Student: The target is a YlxR domain-containing protein, with the sequence: MAETGHLHAVRQPPLHASRRTCVGCRRRDDRSALLRVVALVVEGSAAHAVAVVPDTRERLPGRGAWLHPTADCLAEADRRRAFGRALRVNAALDLSRLREWIEQQ

The starting antibody Fv is: VH: QVQLQQSGPRLVRPSQTLSLTCAISGDSVKKKKIKWSWIRQSPSRGLEWLGRTHYKKKWHNDYAVSVKSRITVNPDTSRNQFTLQLNSVTPEDTALYYCARADPLVYDEIFEYWGQGTLVTVSS VL: QSALTQPASVSGSPGQSITISCTGTSSDVLLIALVTWYQQHPDKAPKVLLYYASVRESGVSSRFSGSKSGNTASLTISGLQAEDQADYHCSSSISTKSIVFGGGTKLTVL

Predicted starting complex, target first:
């Protein structure tokens, strides 16, 4: 537990006001260092898997998760099946387009 | 305010090379995450994305399969412009040609800034 | 040969709602899920209306809305006005290195 220093003090703005946790490595970082990702759910689609895509304008509707845009963090999130839990999706996930995008960064 | 100004010949003979230039103001052709595209439009085929150039540590190009063997898109940082070269043209390459700046999105580009268009006729 | 199919034309009367479809020719969910819609008046370059299938670009009237279902993205124009008479194009990526447009739809008002 943090000591009693969470007293809302305006004397020092919270260092974590815009921080998020990477679903891959589980470390917190500035939002600007992380990529928002979203599961694209299309009602009535015959697709066997739900695509997870980068959301660089942070305007895609739905629940988002945050990821360092690196191959290592993507692989770790995939290995731990973190995207399904973070995005609240029970279907199989297709990460191929997110992987392709990250490799081109 | 970003503006794209096109120039180049409007008549090209079959088998020759179509060359167009897109001059950029209010932005840099080398700007991070921005991609610079050529798109053409004809009554029979509608809008067709032809290809693009962008800078990421070095220059990269991507071209539509339909023209990949004939197209080159070249950046010119000293003049802040980029060019289209389309080799071995036929009358089917007659179209209204646009340059466009793509803003970054998920996988591709939203074309929010377009040049004024250049109608290029390929004819004997 | 486009991977995206649009009707060639659609018509409606002022005040009505109309819908323009953009149907993918493959089962790739990304082809339809992230469609961009453009409006093009005669002699002008296309203007972005919607991206991500349903997010309006800044300054675009709320009369324009987008949806997706199955293998089809749809643009709906409510409260149709004379100035809505234009060509409408959908676009999407086949891959991170290639972009495709639908064939375009001419909307006639009255």
């Amino acid at each position: 537990m943090a000591e009693t220093g969470h007293l809302h003090a305006v004397r020092q703005p919270p260092l974590h006001a815009s921080r998020r946790t990477c679903v891959g490595c589980r470390r917190r970082d500035d939002r600007s260092a992380l990529l928002r990702v979203v599961a694209l759910v299309v009602e009535g689609s015959a697709a066997h898997a739900v695509a997870v895509v980068p959301d660089t304008r942070e305007r895609l509707p739905g629940r988002g998760a945050w990821l360092h845009p690196t191959a290592d963090c993507l692989a770790e999130a995939d290995r731990r099946r973190a995207f399904g839990r973070a995005l609240r999706v029970n279907a199989a996930l297709d990460l191929s387009r997110l992987r392709e995008w990250i490799e081109q960064q | 305010q970003v503006q794209l100004q096109q120039s180049g010949p409007r008549l090209v003979r079959p088998s020759q090379t179509l060359s167009l230039t897109c001059a950029i103001s209010g932005d840099s052709v080398k700007k991070k995450k921005i991609k610079w595209s050529w798109i053409r439009q004809s009554p029979s085929r509608g809008l067709e994305w032809l290809g693009r150039t962008h800078y990421k540590k070095k220059w990269h190009n991507d071209y539509a399969v339909s023209v990949k063997s004939r197209i080159t898109v070249n950046p010119d940082t000293s003049r802040n412009q980029f060019t289209l070269q389309l080799n071995s043209v036929t009358p089917e390459d007659t179209a209204l040609y646009y340059c466009a700046r793509a803003d970054p999105l998920v996988y591709d580009e939203i074309f929010e800034y377009w040049g004024q268009g250049t109608l290029v006729t390929v004819s004997s | 040969q486009s991977a995206l199919t649009q009707p060639a034309s659609v018509s409606g009367s002022p005040g009505q709602s109309i819908t323009i479809s953009c149907t993918g020719t493959s089962s790739d969910v990304l082809l339809i899920a992230l469609v961009t819609w453009y409006q093009q008046h005669p002699d002008k370059a296309p203007k972005v209306l919607l991206y991500y299938a349903s997010v309006r670009e800044s300054g675009v009237s709320s009369r324009f809305s987008g949806s997706k279902s199955g293998n089809t993205a749809s643009l709906t124009i409510s409260g149709l006005q004379a100035e809505d008479q234009a060509d409408y194009h959908c676009s999407s990526s086949i891959s991170t290195k290639s972009i495709v447009f639908g064939g375009g739809t001419k909307l006639t008002v009255l």

Tutor: All structures and outcomes here are computed predictions, so real binding may differ.

Student: The first trial is LC Y52H, numbering sequentially along each chain. LC Tyr52 hydrogen-bonds to target Asp55 and rests against target Arg59 and Leu60. In the model, does the substitution tighten or loosen the complex?

Tutor: It loosens it, and no reliable pose emerges. Histidine's smaller, more polar ring probably covers this patch less well. The start remains our reference, the best design so far.

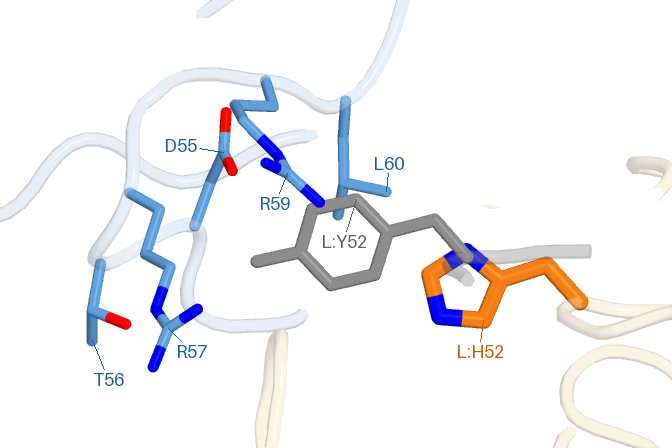
LC Y52H near target Asp55, Arg59 and Leu60, with the old side chain gray, the new one orange and target residues blue. Throughout, dashed lines are the polar contacts of just the one model drawn; some don't hold up in repeat predictions, and the text doesn't count them.

Student: HC Lys56 lies against target Gln104 and Gln105, hydrogen-bonding to their backbone. Is predicted binding better after HC K56A, or not?

Tutor: Not better; about the same, so the reference stays. Alanine only grazes those glutamines, and HC Val106 loses its contacts while HC Leu105 gains target Thr56. The lysine's bonds seem to add little here.

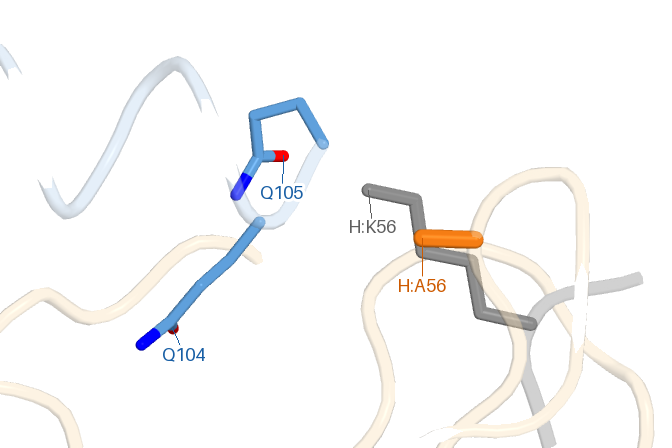
HC K56A beside target Gln104 and Gln105.

Student: LC Tyr51 contacts target Arg57 and hydrogen-bonds to target Arg59, which LC Tyr52 also touches. Which direction does predicted binding move with LC Y51F plus Y52L?

Tutor: Downward, leaving the pose uncertain. Losing both hydroxyls and a ring may be responsible, though this trial cannot separate the substitutions.

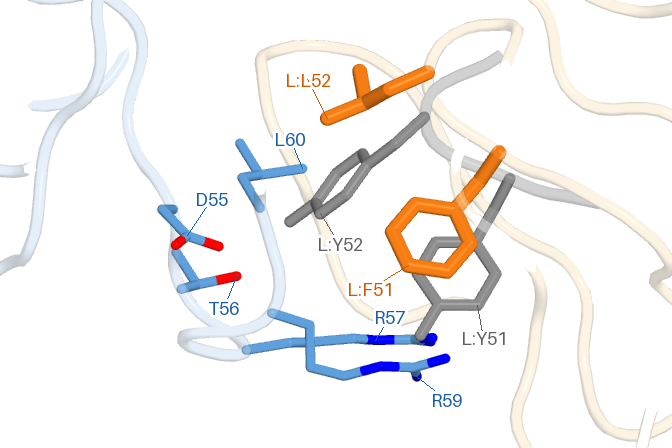
LC Y51F and Y52L near target Asp55, Arg57, Arg59 and Leu60.

Student: LC Glu57 forms a salt bridge with target Arg57. Would you expect LC E57K to make the binder stick better?

Tutor: No, predicted binding is far worse, and the binder cannot be placed with confidence. Reversing the charge probably turns attraction to that arginine into repulsion.

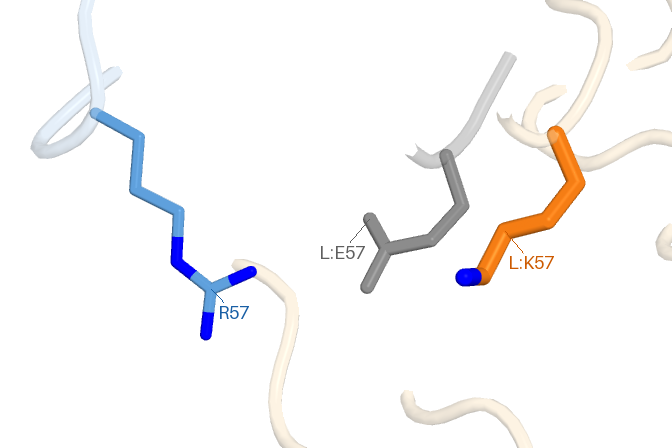
LC E57K beside target Arg57.

Student: In CDR-H3, HC Pro104 brushes target Thr56 and Arg57, while HC Glu109 has no lasting contact. Is the HC P104L plus E109G variant predicted to bind more strongly?

Tutor: Yes, it appears to, and it becomes the reference. HC Leu104 makes a backbone hydrogen bond to target Trp101, and HC Leu105 makes one to target Thr56. HC Val106 moves onto target Arg57, and LC Tyr52 bonds to the backbone of target Pro54. Removing proline and adding glycine may let the loop settle differently, but neither can be credited alone.

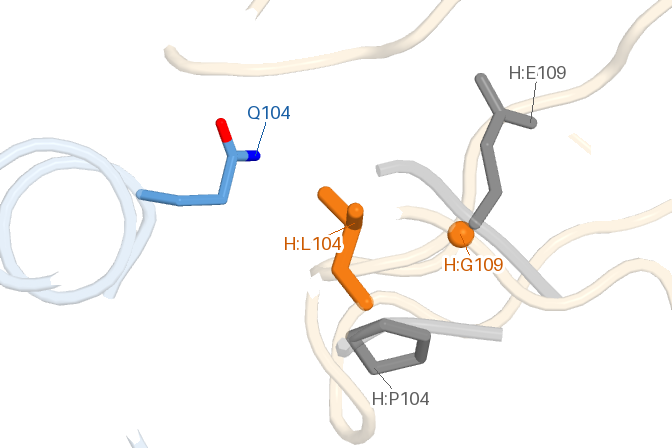
HC P104L and E109G near target Gln104, with the old binder laid onto the new pose.

Student: Now HC Lys56 touches target Gln104, and LC Tyr52 meets target Pro54 and Leu60. Does HC K56H with LC Y52K tighten or loosen the modelled complex?

Tutor: It loosens it greatly, with no dependable pose. Since HC position 56 tolerated alanine, I suspect the charge replacing a ring beside target Leu60, though the pair leaves that unproven.

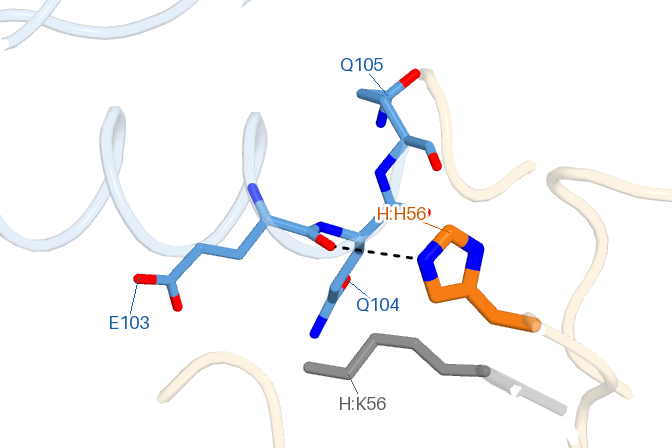
HC K56H near target Glu103, Gln104 and Gln105.

Student: HC Lys33, in CDR-H1, only skims target Gln105. Is predicted binding better after HC K33G, or not?

Tutor: Better, yes, and it is carried forward. Glycine hardly reaches target Gln104, but HC Lys35 gains a salt bridge with target Glu100, HC Leu105 a backbone bond to target Trp101, and LC Leu34 contact with target Arg97. Some tyrosine contacts go, including LC Tyr52's hydrogen bond. Removing a long, charged side chain may let its neighbors fit the target's helix more closely.

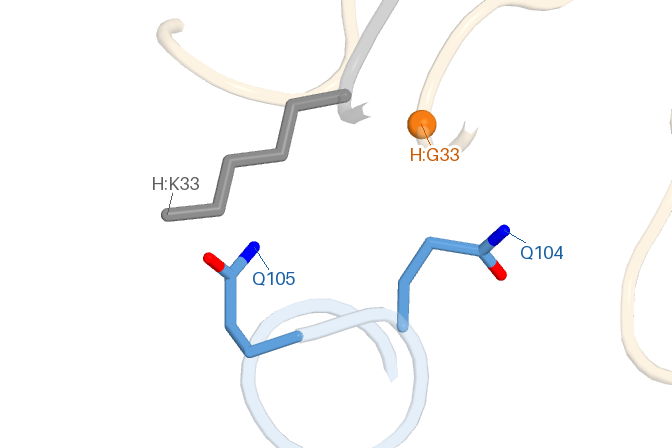
HC K33G beside target Gln104 and Gln105.

Student: HC Leu104 touches target Gln104 and bonds through its backbone to target Trp101; LC Leu34 contacts target Leu40 and Arg97. Which direction does predicted binding move with HC L104R plus LC L34E?

Tutor: Sharply downward. The arginine hydrogen-bonds to target Gln105 and the glutamate forms a salt bridge with target Arg97, but HC Leu105 loses its bond to target Trp101. The new pairings may not repay the cost of pulling charges out of water, especially beside target Leu40.

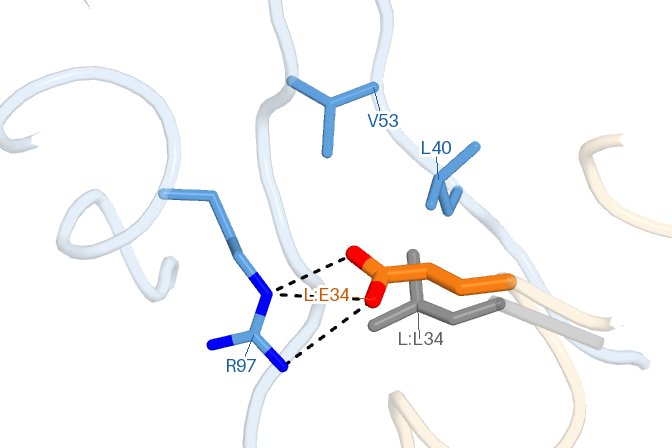
LC L34E among target Leu40, Val53 and Arg97.

Student: LC Tyr52 now lies against target Leu40 and Leu60. Should LC Y52L alone make the binder stick better?

Tutor: No, it makes predicted binding far worse. Leucine keeps only target Leu60, the pose shifts, and HC Val106 leaves target Arg57. Being hydrophobic seems insufficient; a broad ring may be needed to span both target leucines.

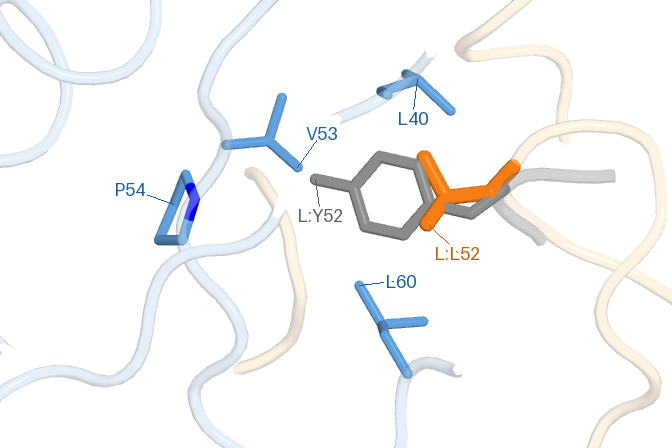
LC Y52L among target Leu40, Val53, Pro54 and Leu60.

Student: HC Lys35 has that salt bridge to target Glu100. Is the HC K35D variant predicted to bind more strongly?

Tutor: No, it appears to bind more weakly. Aspartate finds no stable partner, the binder moves, and LC Leu34 loses target Arg97. The positive charge probably helps hold the binder against this helix.

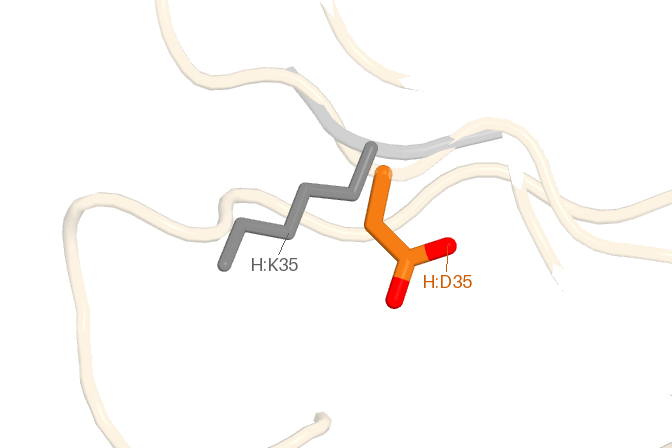
HC K35D, with the old binder laid onto the new pose and no target residue close enough to draw.

Student: Back at LC Tyr52, against target Leu40 and Leu60, does LC Y52F tighten or loosen the modelled complex?

Tutor: It loosens it. Phenylalanine keeps both leucines and adds target Val53, although HC Leu105 loses its backbone bond to target Trp101. The hydroxyl seems to matter, but it has no hydrogen bond to the target in this reference, so the contacts don't fully explain why.

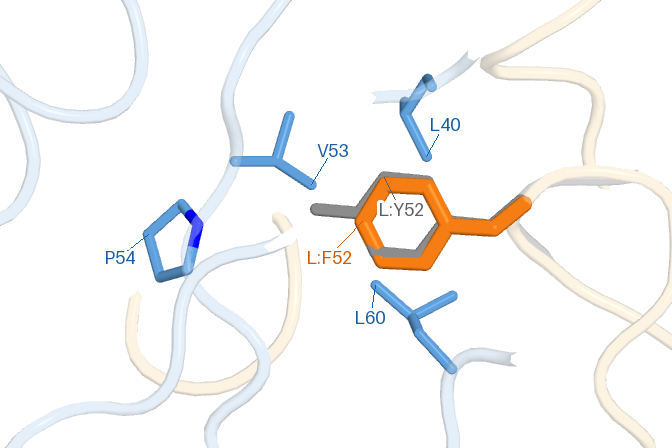
LC Y52F among target Leu40, Val53, Pro54 and Leu60.

Student: In CDR-L1, LC Val29 contacts target Val42 and Ala47, and LC Leu30 contacts target Ala51. Is predicted binding better after LC V29H plus L30Q, or not?

Tutor: Better, yes, and both join the reference. Histidine just brushes target Ala47, while glutamine lies along target Val50 and Ala51 and hydrogen-bonds to the latter's backbone. An amide suits exposed loop backbone, which may explain the gain, but neither substitution is tested alone.

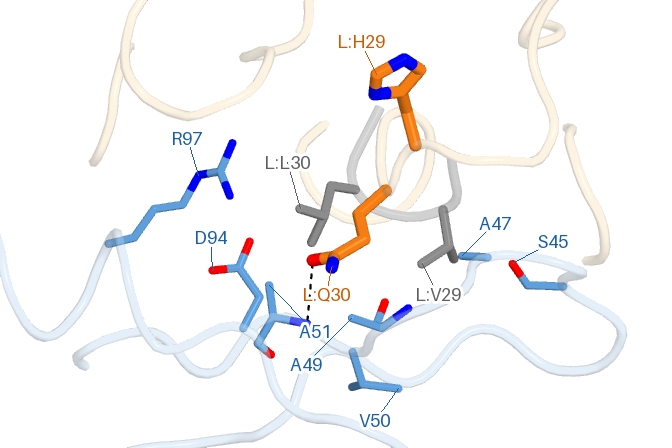
LC V29H and L30Q near target Ala47, Ala49, Val50 and Ala51.

Student: HC Lys32 rests against target Gln104 and Gln105. Which direction does predicted binding move with HC K32H?

Tutor: Downward. Histidine bonds to the backbone of target Gln104 but gives up target Gln105, and HC Leu104 loses contact with target Glu100. Lysine's flexible reach may suit this end of the target better.

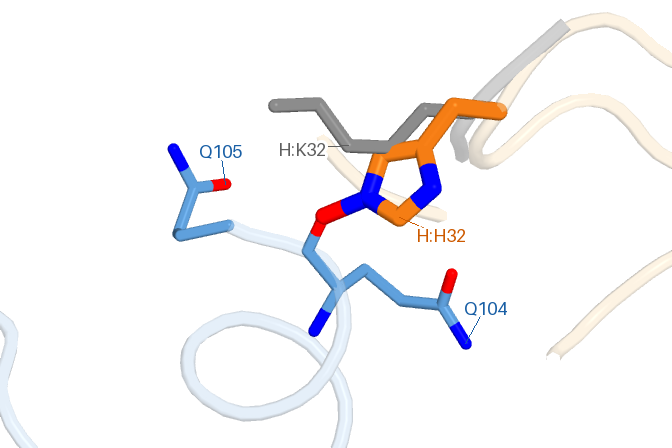
HC K32H beside target Gln104 and Gln105.

Student: HC Val106 leans on target Arg57, and LC Gln30 engages target Val50 and Ala51. Would you expect HC V106D with LC Q30L to improve binding?

Tutor: No, predicted binding is far worse. Aspartate makes no lasting contact, despite its charge being opposite to that arginine's. Leucine touches target Ala51 and Arg97 but lacks glutamine's hydrogen bond, and LC Tyr52 loses target Leu40. Both substitutions may contribute.

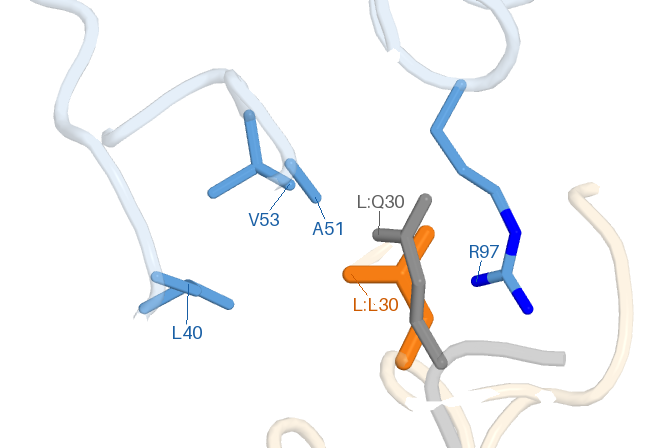
LC Q30L near target Ala51, Val53 and Arg97, with the old binder laid onto the new pose.

Student: LC Ala33 sits against target Leu40, and LC Ser54 grazes target Pro61. Is the LC A33L plus S54L variant predicted to bind more strongly?

Tutor: No, it appears much weaker. LC Leu33 adds target Val41 and Val42, while LC Leu54 finds no steady partner. Meanwhile, HC Lys56 loses a salt bridge to target Glu103, and CDR-H3 loses contacts with target Glu100 and Trp101. Extra LC bulk may disturb the HC's fit against the helix.

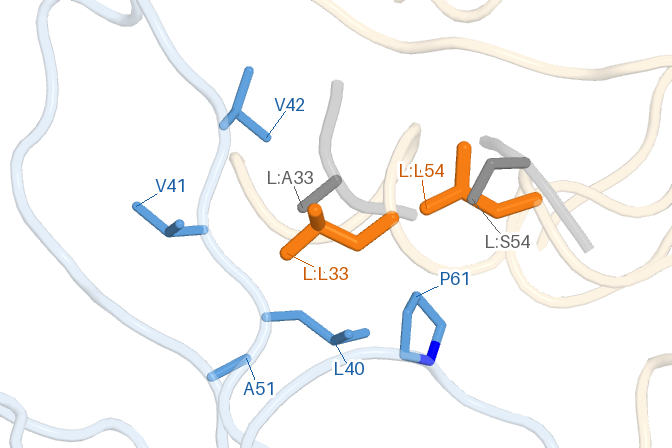
LC A33L and S54L near target Leu40, Val41, Val42 and Pro61.

Student: LC Ile94, in CDR-L3, scarcely reaches target Arg97. Does LC I94P tighten or loosen the modelled complex?

Tutor: It tightens it, and this becomes the reference. Proline touches target Arg97 just as lightly, while LC Val55 gains target Leu60. The local contacts don't explain the gain; proline may stiffen the loop in a useful shape.

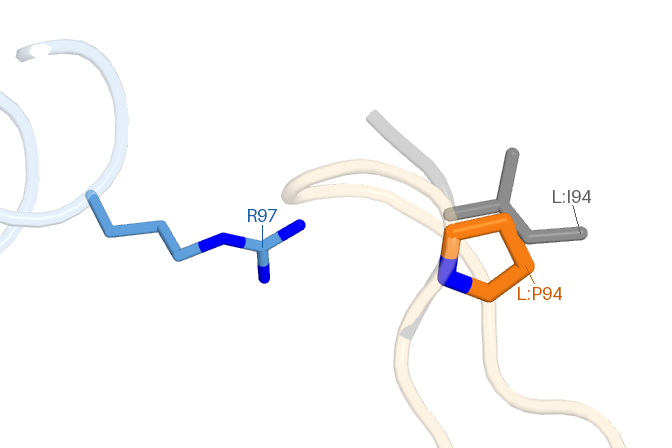
LC I94P beside target Arg97.

Student: HC Asp108 sits near target Glu100, another negative charge. Is predicted binding better after HC D108R, or not?

Tutor: Not better; far worse. Arginine forms no stable target contact, so the hoped-for pairing never appears. Its bulk, or repulsion from target Arg57, could unsettle CDR-H3, but the contacts leave the cause open.

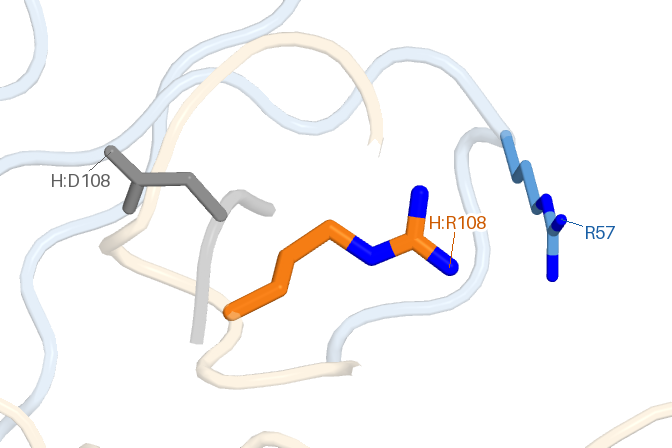
HC D108R near target Arg57, with the old binder laid onto the new pose.

Student: LC Ser95 lightly touches target Arg97. Which direction does predicted binding move with LC S95N?

Tutor: Nowhere; it stays roughly flat, and the reference stands. Asparagine makes the same glancing contact, suggesting that either small polar residue fits.

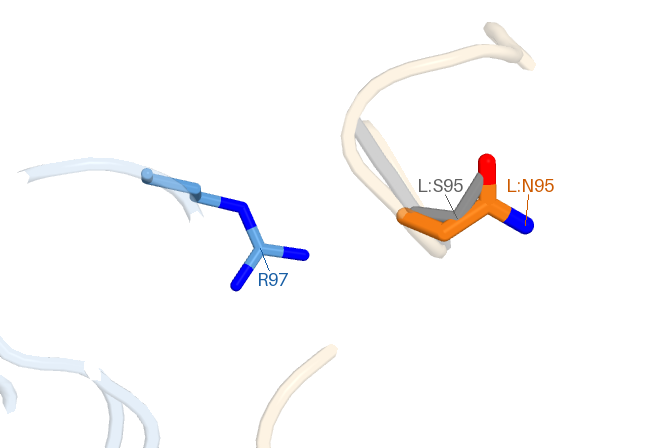
LC S95N beside target Arg97.

Student: Which design ranks best overall?

Tutor: The one carrying HC K33G, P104L and E109G with LC V29H, L30Q and I94P. It is predicted to bind far better than the start, with a confidently modelled interface. Its sequence is: VH: QVQLQQSGPRLVRPSQTLSLTCAISGDSVKKKGIKWSWIRQSPSRGLEWLGRTHYKKKWHNDYAVSVKSRITVNPDTSRNQFTLQLNSVTPEDTALYYCARADLLVYDGIFEYWGQGTLVTVSS VL: QSALTQPASVSGSPGQSITISCTGTSSDHQLIALVTWYQQHPDKAPKVLLYYASVRESGVSSRFSGSKSGNTASLTISGLQAEDQADYHCSSSPSTKSIVFGGGTKLTVL

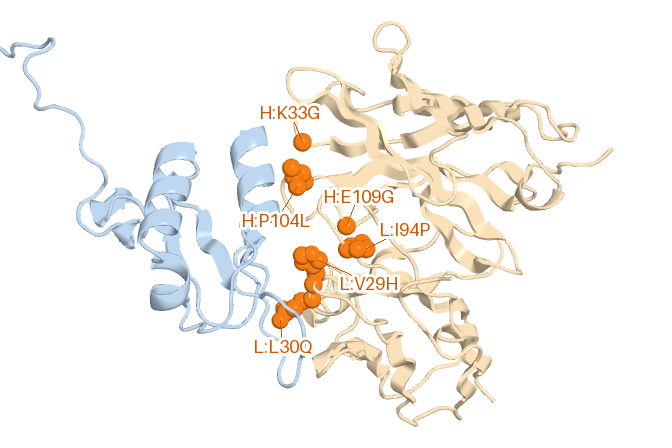
The final complex, with the target pale blue, the binder pale orange and side chains that differ from the start as orange spheres.

Student: What does this target want from a binder?

Tutor: The predictions favor a hydrophobic patch flanked by matched charges. LC Tyr52 covers target Leu40, Val53 and Leu60, and no replacement tried matches it. Small LC Ala33 and nonpolar LC Leu34 also meet target Leu40. Acidic LC Glu57 and HC Glu112 pair with target Arg57, with HC Val106 and LC Tyr51 alongside, while basic HC Lys35 pairs with target Glu100.

They also favor loops that seem to fit closely. HC Leu104 and Leu105 make backbone bonds to target Trp101, and LC Gln30 lies along target Ala49 and Val50. Glycine at HC 33 and proline at LC 94 probably help through loop shape.

They disfavor charge reversals at LC 57, HC 35 and HC 108, and the variants that put charges in place of nonpolar contacts or add bulk at LC 33 and 54 together. A new salt bridge or a larger side chain is not enough for a predicted gain when the surrounding fit suffers.